The site on this target, a cyanobacterial glycosyltransferase subfamily 4-like N-terminal domain-containing protein, poses a problem of mixed chemistry. Leucine, isoleucine, methionine and proline offer greasy surface to cover, but they lie among polar loop backbone and charged side chains. A nanobody must bury the nonpolar parts without leaving the polar ones short of water or hydrogen-bond partners.

Target sequence: MYSIHKTLQDLGMKILFLDQSGKLGGAELFLLDLAKFYQDNCLVVLFEDGLFRQSLEQKQIPVQVLTAVPFKVRKDSHFFQSLGSLNTVIPLVSKVAQIANNYNIIYANTQKALVVGALASILSRRPLVYHLHDILSDEHFSPINRRLAVILANRFASLIITNSQATQAAFIEAGGQQDKTKVVYNGFEPKKYQIDIDLKDLRQKLDLESRFVVGHFSRLSPWKGQHILLEALTLCPDDTTAIFIGDALFGEEAYAQDLLERTEV

Starting nanobody: EVKLVESGGGLVQPGGSLRLSCAASGFTGKFHYMGWYRQTPGKQRDLVADINSRGLTRYGDSVKGRFTISRDNTKNTVYLQMNSLKPEDTAVYYCAALRFKDNLSFYWGQGTQVTVSS

Backbone model:
């Protein structure tokens, strides 16, 4: 992960990061950590205001919100409906392209950022890097949104960073150019996860003393696969226990309820 | 193996000119950025100029208007024309090339000395 970004930092390269979300998802948490390496040598441009902007400001990372052009995409929505009209898109792309003139690289961290970033890259003549955080499959994306992402990445990105080999494989399977891709795994600081607690006492309080414990840490969503783990447990020894840590996001409460009903089996 | 070879450094009087060249060998692609950085003892390397593969240039404030960067993408060569040289321009000048292919997509030359002195 850090070798590419450390090199860019050492060169004094200025990065324009684009992200569509005001919320702290996995892609935004990664960008929050990444932008710290660039300090004043970057700007994060957001298409929505929210907690992500506040978190960036708390870490003294430069941020600008372009909320005059709301740009919302659901995984199953049609991209052209999100654009509305050229009057909505042209000013956003033009503003991003003007900002990009002060930077060396446009870094698209989300799919809507890829669309805007690709057009801004053409206008500003700055190279585009696309960071793909999600598996591009029929189960996760509409065929139109997947095809658009692949076309724009193949044609306009100089580098496509994927967060896993599975993400890279899905991109290639969808028609992505392998020679433009690089797998960069998400990193973390191990010291943040060091705890000083009595594990025997914790296991006793949770009634887990003699159990083999499997932890699943994610939001509750069908594509995170909690239901698959529940099914797998029926094939495990009786002393196997799964712990699910996470919550449902808007629109996924039915999945969370179904999981709860399955746990009675 | 990619290698960057600088040439054109030397001693010059104030107000004079030098032209630096940097040729890349050992690969058949195109660098997304090529440029020049300079370093005086005890200081960080500073950007002098860079140029991307689309021809866009960036200059450090102290050299803008006096230095011109150019590149020949077919030869993977970058040039720095330095005019109206000042004693403050005395430094080791490093060629740099950046490429987004391969894990470590960055290369430095070994540097060439430029000395501006009466």

Every structure and binding change here is computed by a predictive model, with nothing measured at the bench. Residues are numbered sequentially along each chain, not by an antibody scheme. Each mutant is made from and compared with the working design, the best so far, which at first is the starting nanobody.

The first mutant is N52Q+F106M. In the binder's CDR2, N52 hydrogen-bonds to the backbone of target R125, while F106 in CDR3 rests against target T7 and L11 on a helix. The pair is expected to hurt binding and is dropped. The mutant cannot be placed reliably on the target, so its contacts are unknown. The longer glutamine may overshoot the backbone, or flexible methionine may cover the helix less well.

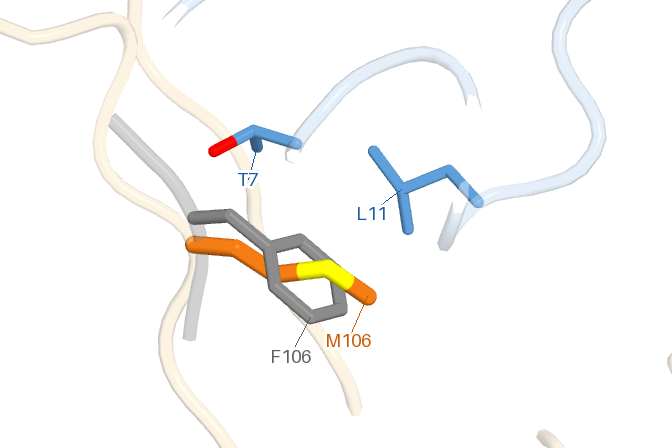
F106M beside target T7 and L11, with the old side chain in gray, the new one in orange and target residues in blue. Only one of the repeated predictions is pictured each time, with dashes for its possible hydrogen bonds; the discussion ignores those that don't recur across predictions.

Next comes D50K+F100S. D50 in CDR2 only grazes target M13 and N104, whereas F100 in CDR3 lies across target I105, P127, S158 and L159. This combination is predicted to be damaging, and the working design stands. No dependable binding geometry emerges. Trading a ring for a small hydroxyl plausibly uncovers a mostly nonpolar patch, although the charge reversal could also contribute.

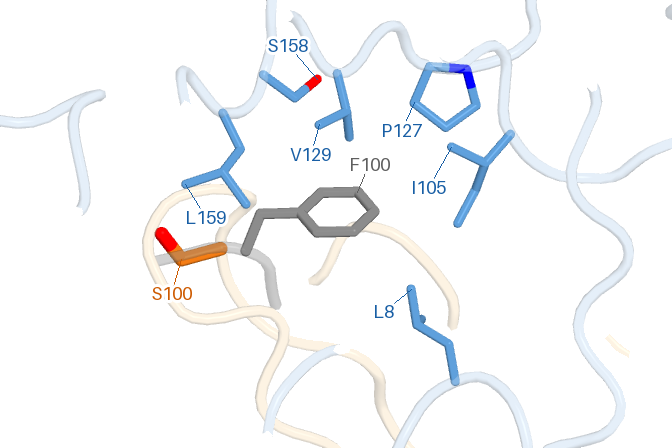
F100S, overlaid on the earlier design's pose, with target L8, I105, P127, V129, S158 and L159.

R54K+F100K changes the same ring along with R54, a CDR2 residue that leans on target R125. These edits are expected to hurt and are left behind. The placement is again uncertain, but a charged lysine tip seems a poor substitute for phenylalanine against a greasy surface.

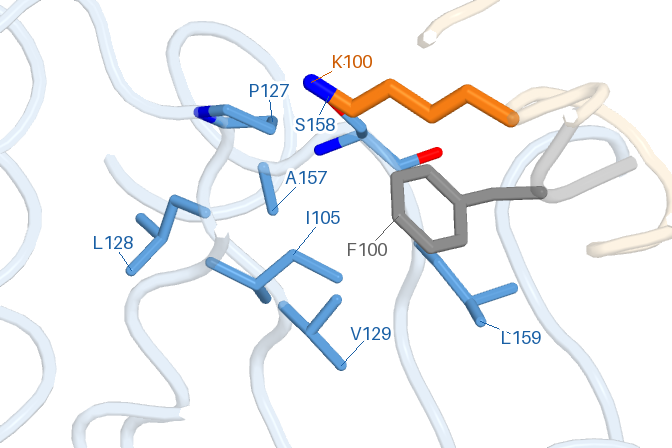
F100K, overlaid on the earlier design's pose, among target residues including I105, P127, S158 and L159.

In Y33F+R58F, two polar residues become phenylalanine. Y33 in CDR1 touches target M13, N104 and P127 and hydrogen-bonds to the N104 backbone, and R58 in CDR2 also bonds to target N104. The prediction is that the mutant is damaging, so it is set aside. There is no trustworthy complex to inspect, though neither new side chain could supply those hydrogen bonds.

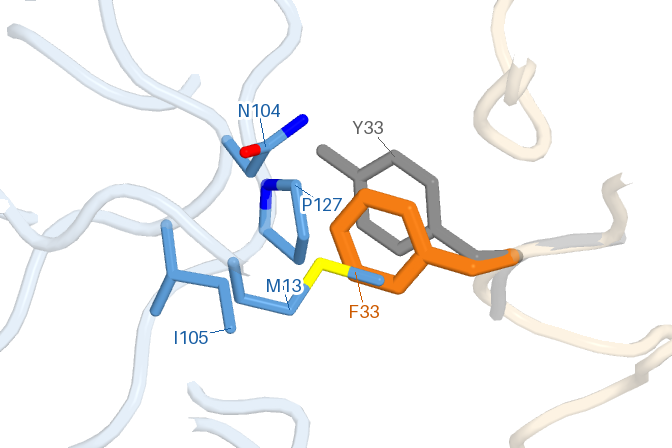
Y33F with target M13, N104, I105 and P127.

Y33F+R54N pairs the same removal of a hydroxyl near target N104 with a replacement for the arginine lying against target R125. It is expected to help greatly and becomes the working design. F33 nestles against target M13, I105 and P127, while N54 keeps contact with R125 and adds a hydrogen bond through its own backbone. Elsewhere, binder R58 gains a bond to the target L11 backbone and binder F100 reaches target L8.

A neutral amide probably relieves repulsion between two arginines, and phenylalanine suits its nonpolar neighbours, but the credit cannot be divided. Y33F is evidently compatible with a good prediction, which casts suspicion on R58F in the previous mutant.

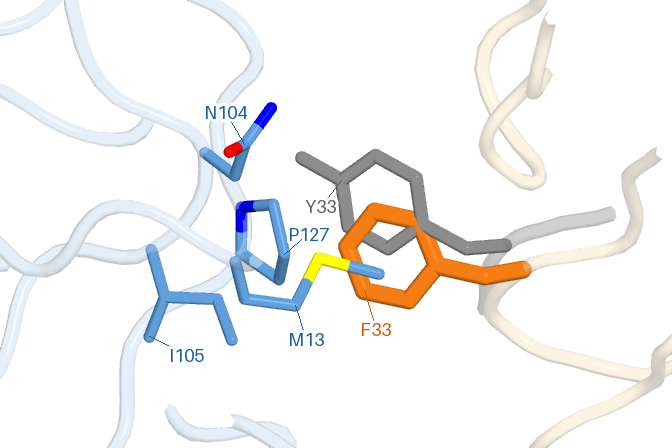
Y33F beside target M13, N104, I105 and P127.

Both edits of K101V+F106L fall in CDR3, where K101 forms a salt bridge with target D179 and F106 covers target T7 and L11. They are predicted to be tolerated, with no real gain, and are not adopted. V101 scarcely reaches D179, while L106 retains both helix contacts. An aromatic ring seems unnecessary at 106, though opposing effects of the two edits could be cancelling.

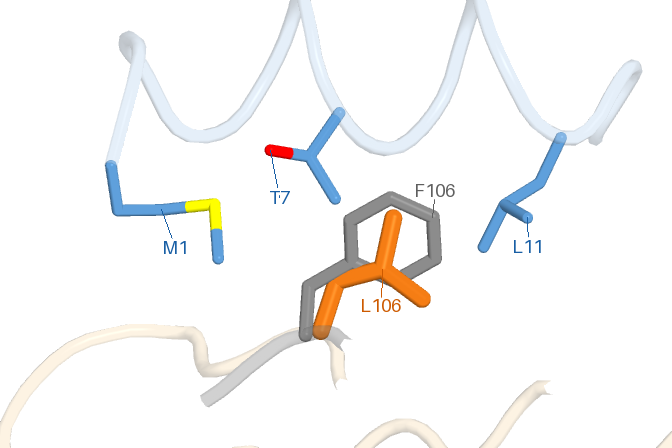
F106L with target M1, T7 and L11.

H32N+F106L combines that edit over the helix with one in CDR1, where H32 sits against target S158. This mutant is predicted to be advantageous, and both edits are carried forward. L106 still meets target T7 and L11, N32 only brushes S158, and binder K101 picks up contact with target K180. The contacts offer no clear explanation. The smaller residue at 32 may fit better, or leucine may bring a benefit that K101V previously masked.

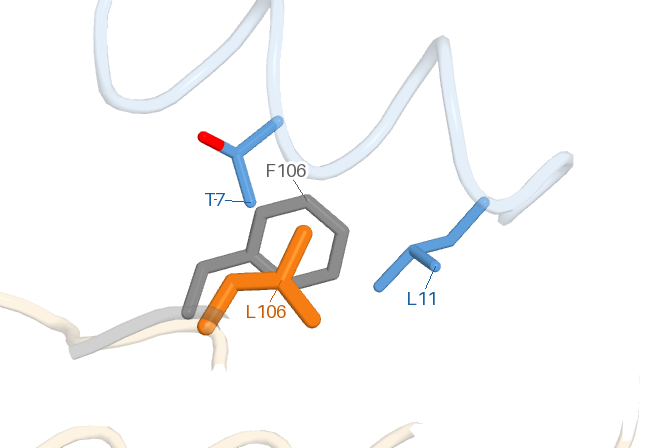
F106L beside target T7 and L11.

D50E+R58S returns to CDR2. D50 skims target M13, and R58 hydrogen-bonds to target N104 and the backbone of L11 and G12. Binding is expected to stay about the same, so the working design is unchanged. E50 and S58 both bond to target N104, but the arginine's backbone bonds disappear and binder F100 loses touch with target I105 and P127. The new polar arrangement may roughly repay those losses.

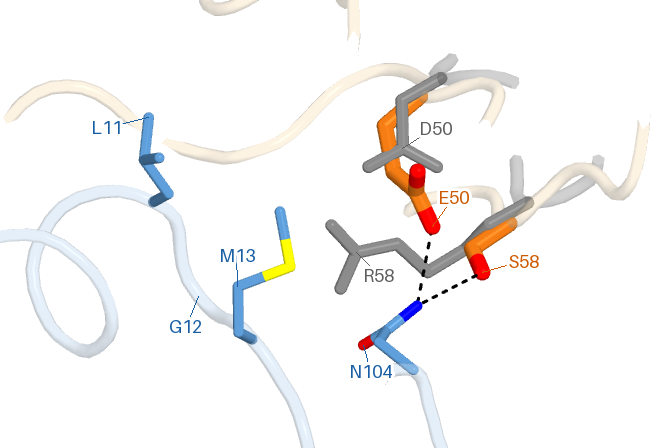
R58S and D50E with target L11, G12, M13 and N104.

A96Y+S105R alters two CDR3 residues that have no consistent contact with the target. The pair is expected to help, and it joins the working design. Y96 now lies against target L11, while R105 still finds no lasting partner. Binder N32 gains a hydrogen bond to target S158, and binder F33 and R58 let go of target N104. Fuller burial of L11 under a large ring is the most visible explanation, although an indirect effect of the arginine remains possible.

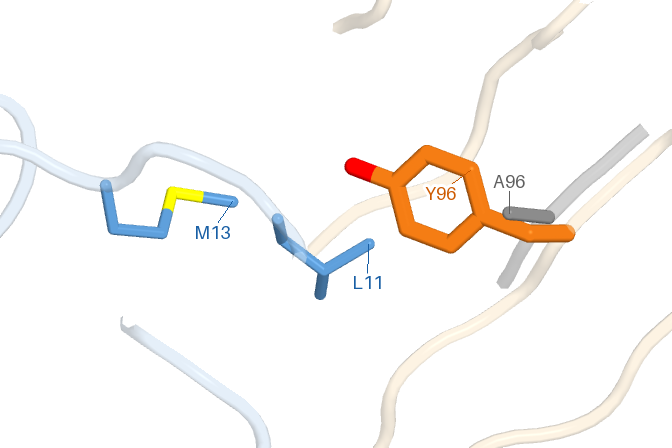
A96Y with target L11 and M13.

L98V+R105I shortens a CDR3 leucine that lightly touches target T7, L8 and L11, and replaces the unpartnered arginine. It is predicted to be severely damaging and is discarded. V98 keeps only a glancing contact with L11, and the binder's I105 makes no steady contact, though binder F100 regains target I105 and P127. Such modest changes do not explain so large a loss. Two side chains branched at the beta carbon might alter the shape of CDR3.

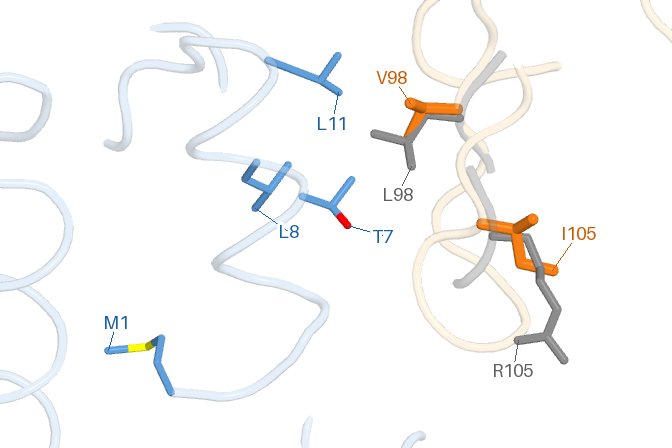
L98V and R105I with target M1, T7, L8 and L11.

N32D+Y96R introduces charges where the binder hydrogen-bonds to target S158 and covers target L11. The edits are expected to hurt badly, and neither is kept. D32 still bonds to S158 and R96 still touches L11, but binder K101 and D102 lose packing and a backbone hydrogen bond, respectively, with target D179. A contact can survive while its chemistry worsens: holding a charge against leucine probably costs hydration, and the loosened CDR3 may add to the penalty.

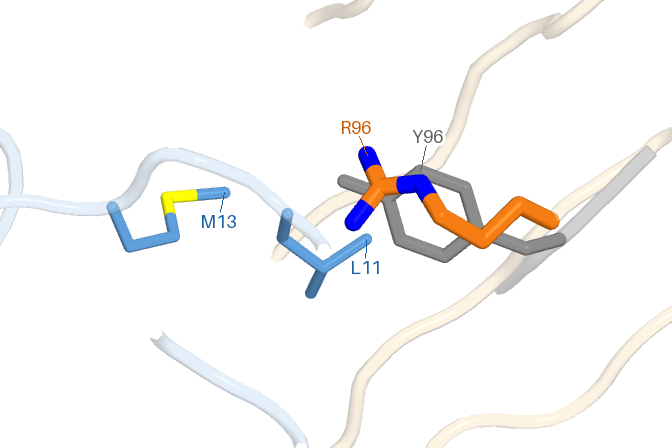
Y96R beside target L11 and M13.

With N52D+F100L, the edits fall on the amide bonded to the target R125 backbone and the ring now resting on target S158 and L159. This mutant is predicted to be damaging, leaving the working design in place. D52 loses the hydrogen bond, L100 meets target P127 and S158, and binder L56 and L106 slip off target R125 and L11, respectively. Aspartate cannot donate a hydrogen bond as asparagine does, and leucine may span the patch less well than a ring.

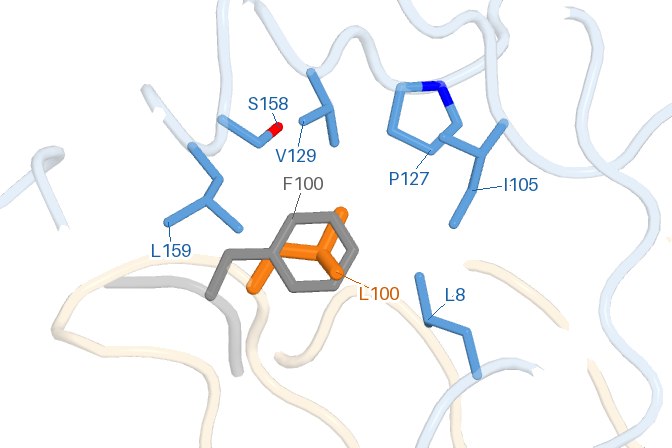
F100L with target L8, I105, P127, V129, S158 and L159.

N32S+Y96T puts small hydroxyl side chains in place of the binder's partners for target S158 and L11. The change is expected to hurt and is not retained. S32 hardly reaches S158, and T96 has no stable contact. Both are probably too short to do their predecessors' work.

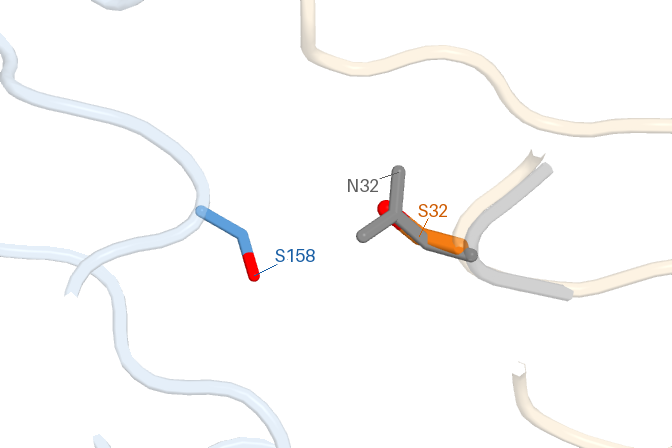
N32S beside target S158.

D50L+L106I replaces the aspartate at the fringe of target M13 and the leucine lying on target T7 and L11. The pair is predicted to be highly damaging and is rejected. Without a credible placement, the cause stays open. Position 50 may prefer an acid, given that glutamate appeared in a tolerated mutant and lysine in a damaging one, or isoleucine's branching may fit the helix poorly.

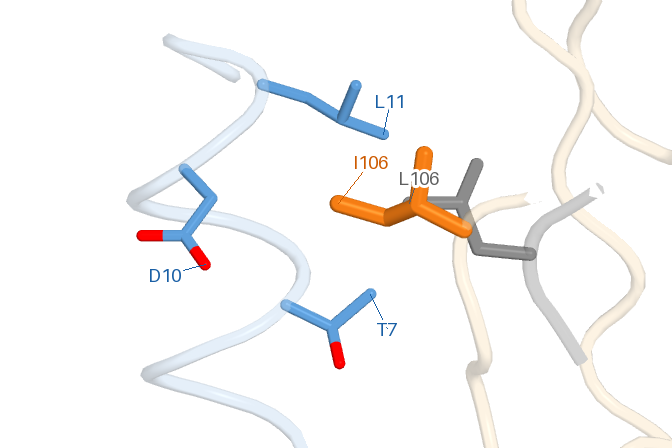
L106I with target T7, D10 and L11.

The best design overall carries H32N+Y33F+R54N+A96Y+S105R+F106L. Its interface is confidently modelled, and it is predicted to bind far better than the starting nanobody.

Final sequence: EVKLVESGGGLVQPGGSLRLSCAASGFTGKFNFMGWYRQTPGKQRDLVADINSNGLTRYGDSVKGRFTISRDNTKNTVYLQMNSLKPEDTAVYYCYALRFKDNLRLYWGQGTQVTVSS

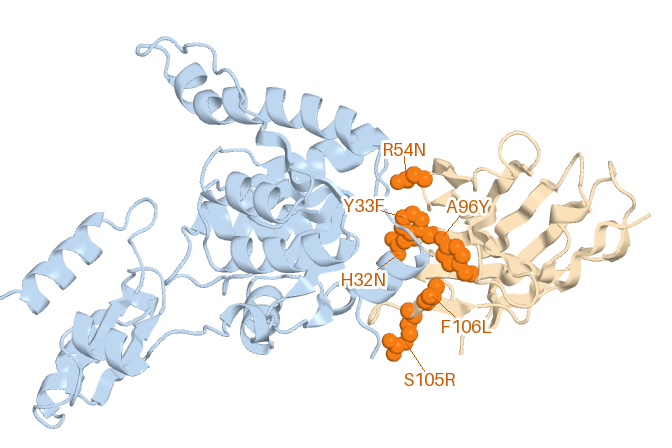
The whole final complex, with the target in pale blue, the binder in pale orange and side chains that differ from the start as orange spheres.

Against this target, the predictions favor broad nonpolar cover around target L11, supplied by binder Y96 and L106 together with framework Y37 and W108, and with leucine kept at 98. They also favor phenylalanine at binder 33, against target M13, I105 and P127, and at 100, against target S158 and L159. Around these patches, neutral amides suit binder 52 and 54 beside target R125, and 32 beside target S158. Binder R58 holds the target L11 and G12 backbone and K101 pairs with target D179, though each was replaced in a tolerated mutant.

Because the edits came in pairs, warnings about single positions are inferences. With that caution, the predictions favor keeping an acid at binder 50 and avoiding charged or short side chains at 32 and 96, replacements for N52 or the F100 ring, phenylalanine at 58, and beta-branched residues at 98, 105 and 106.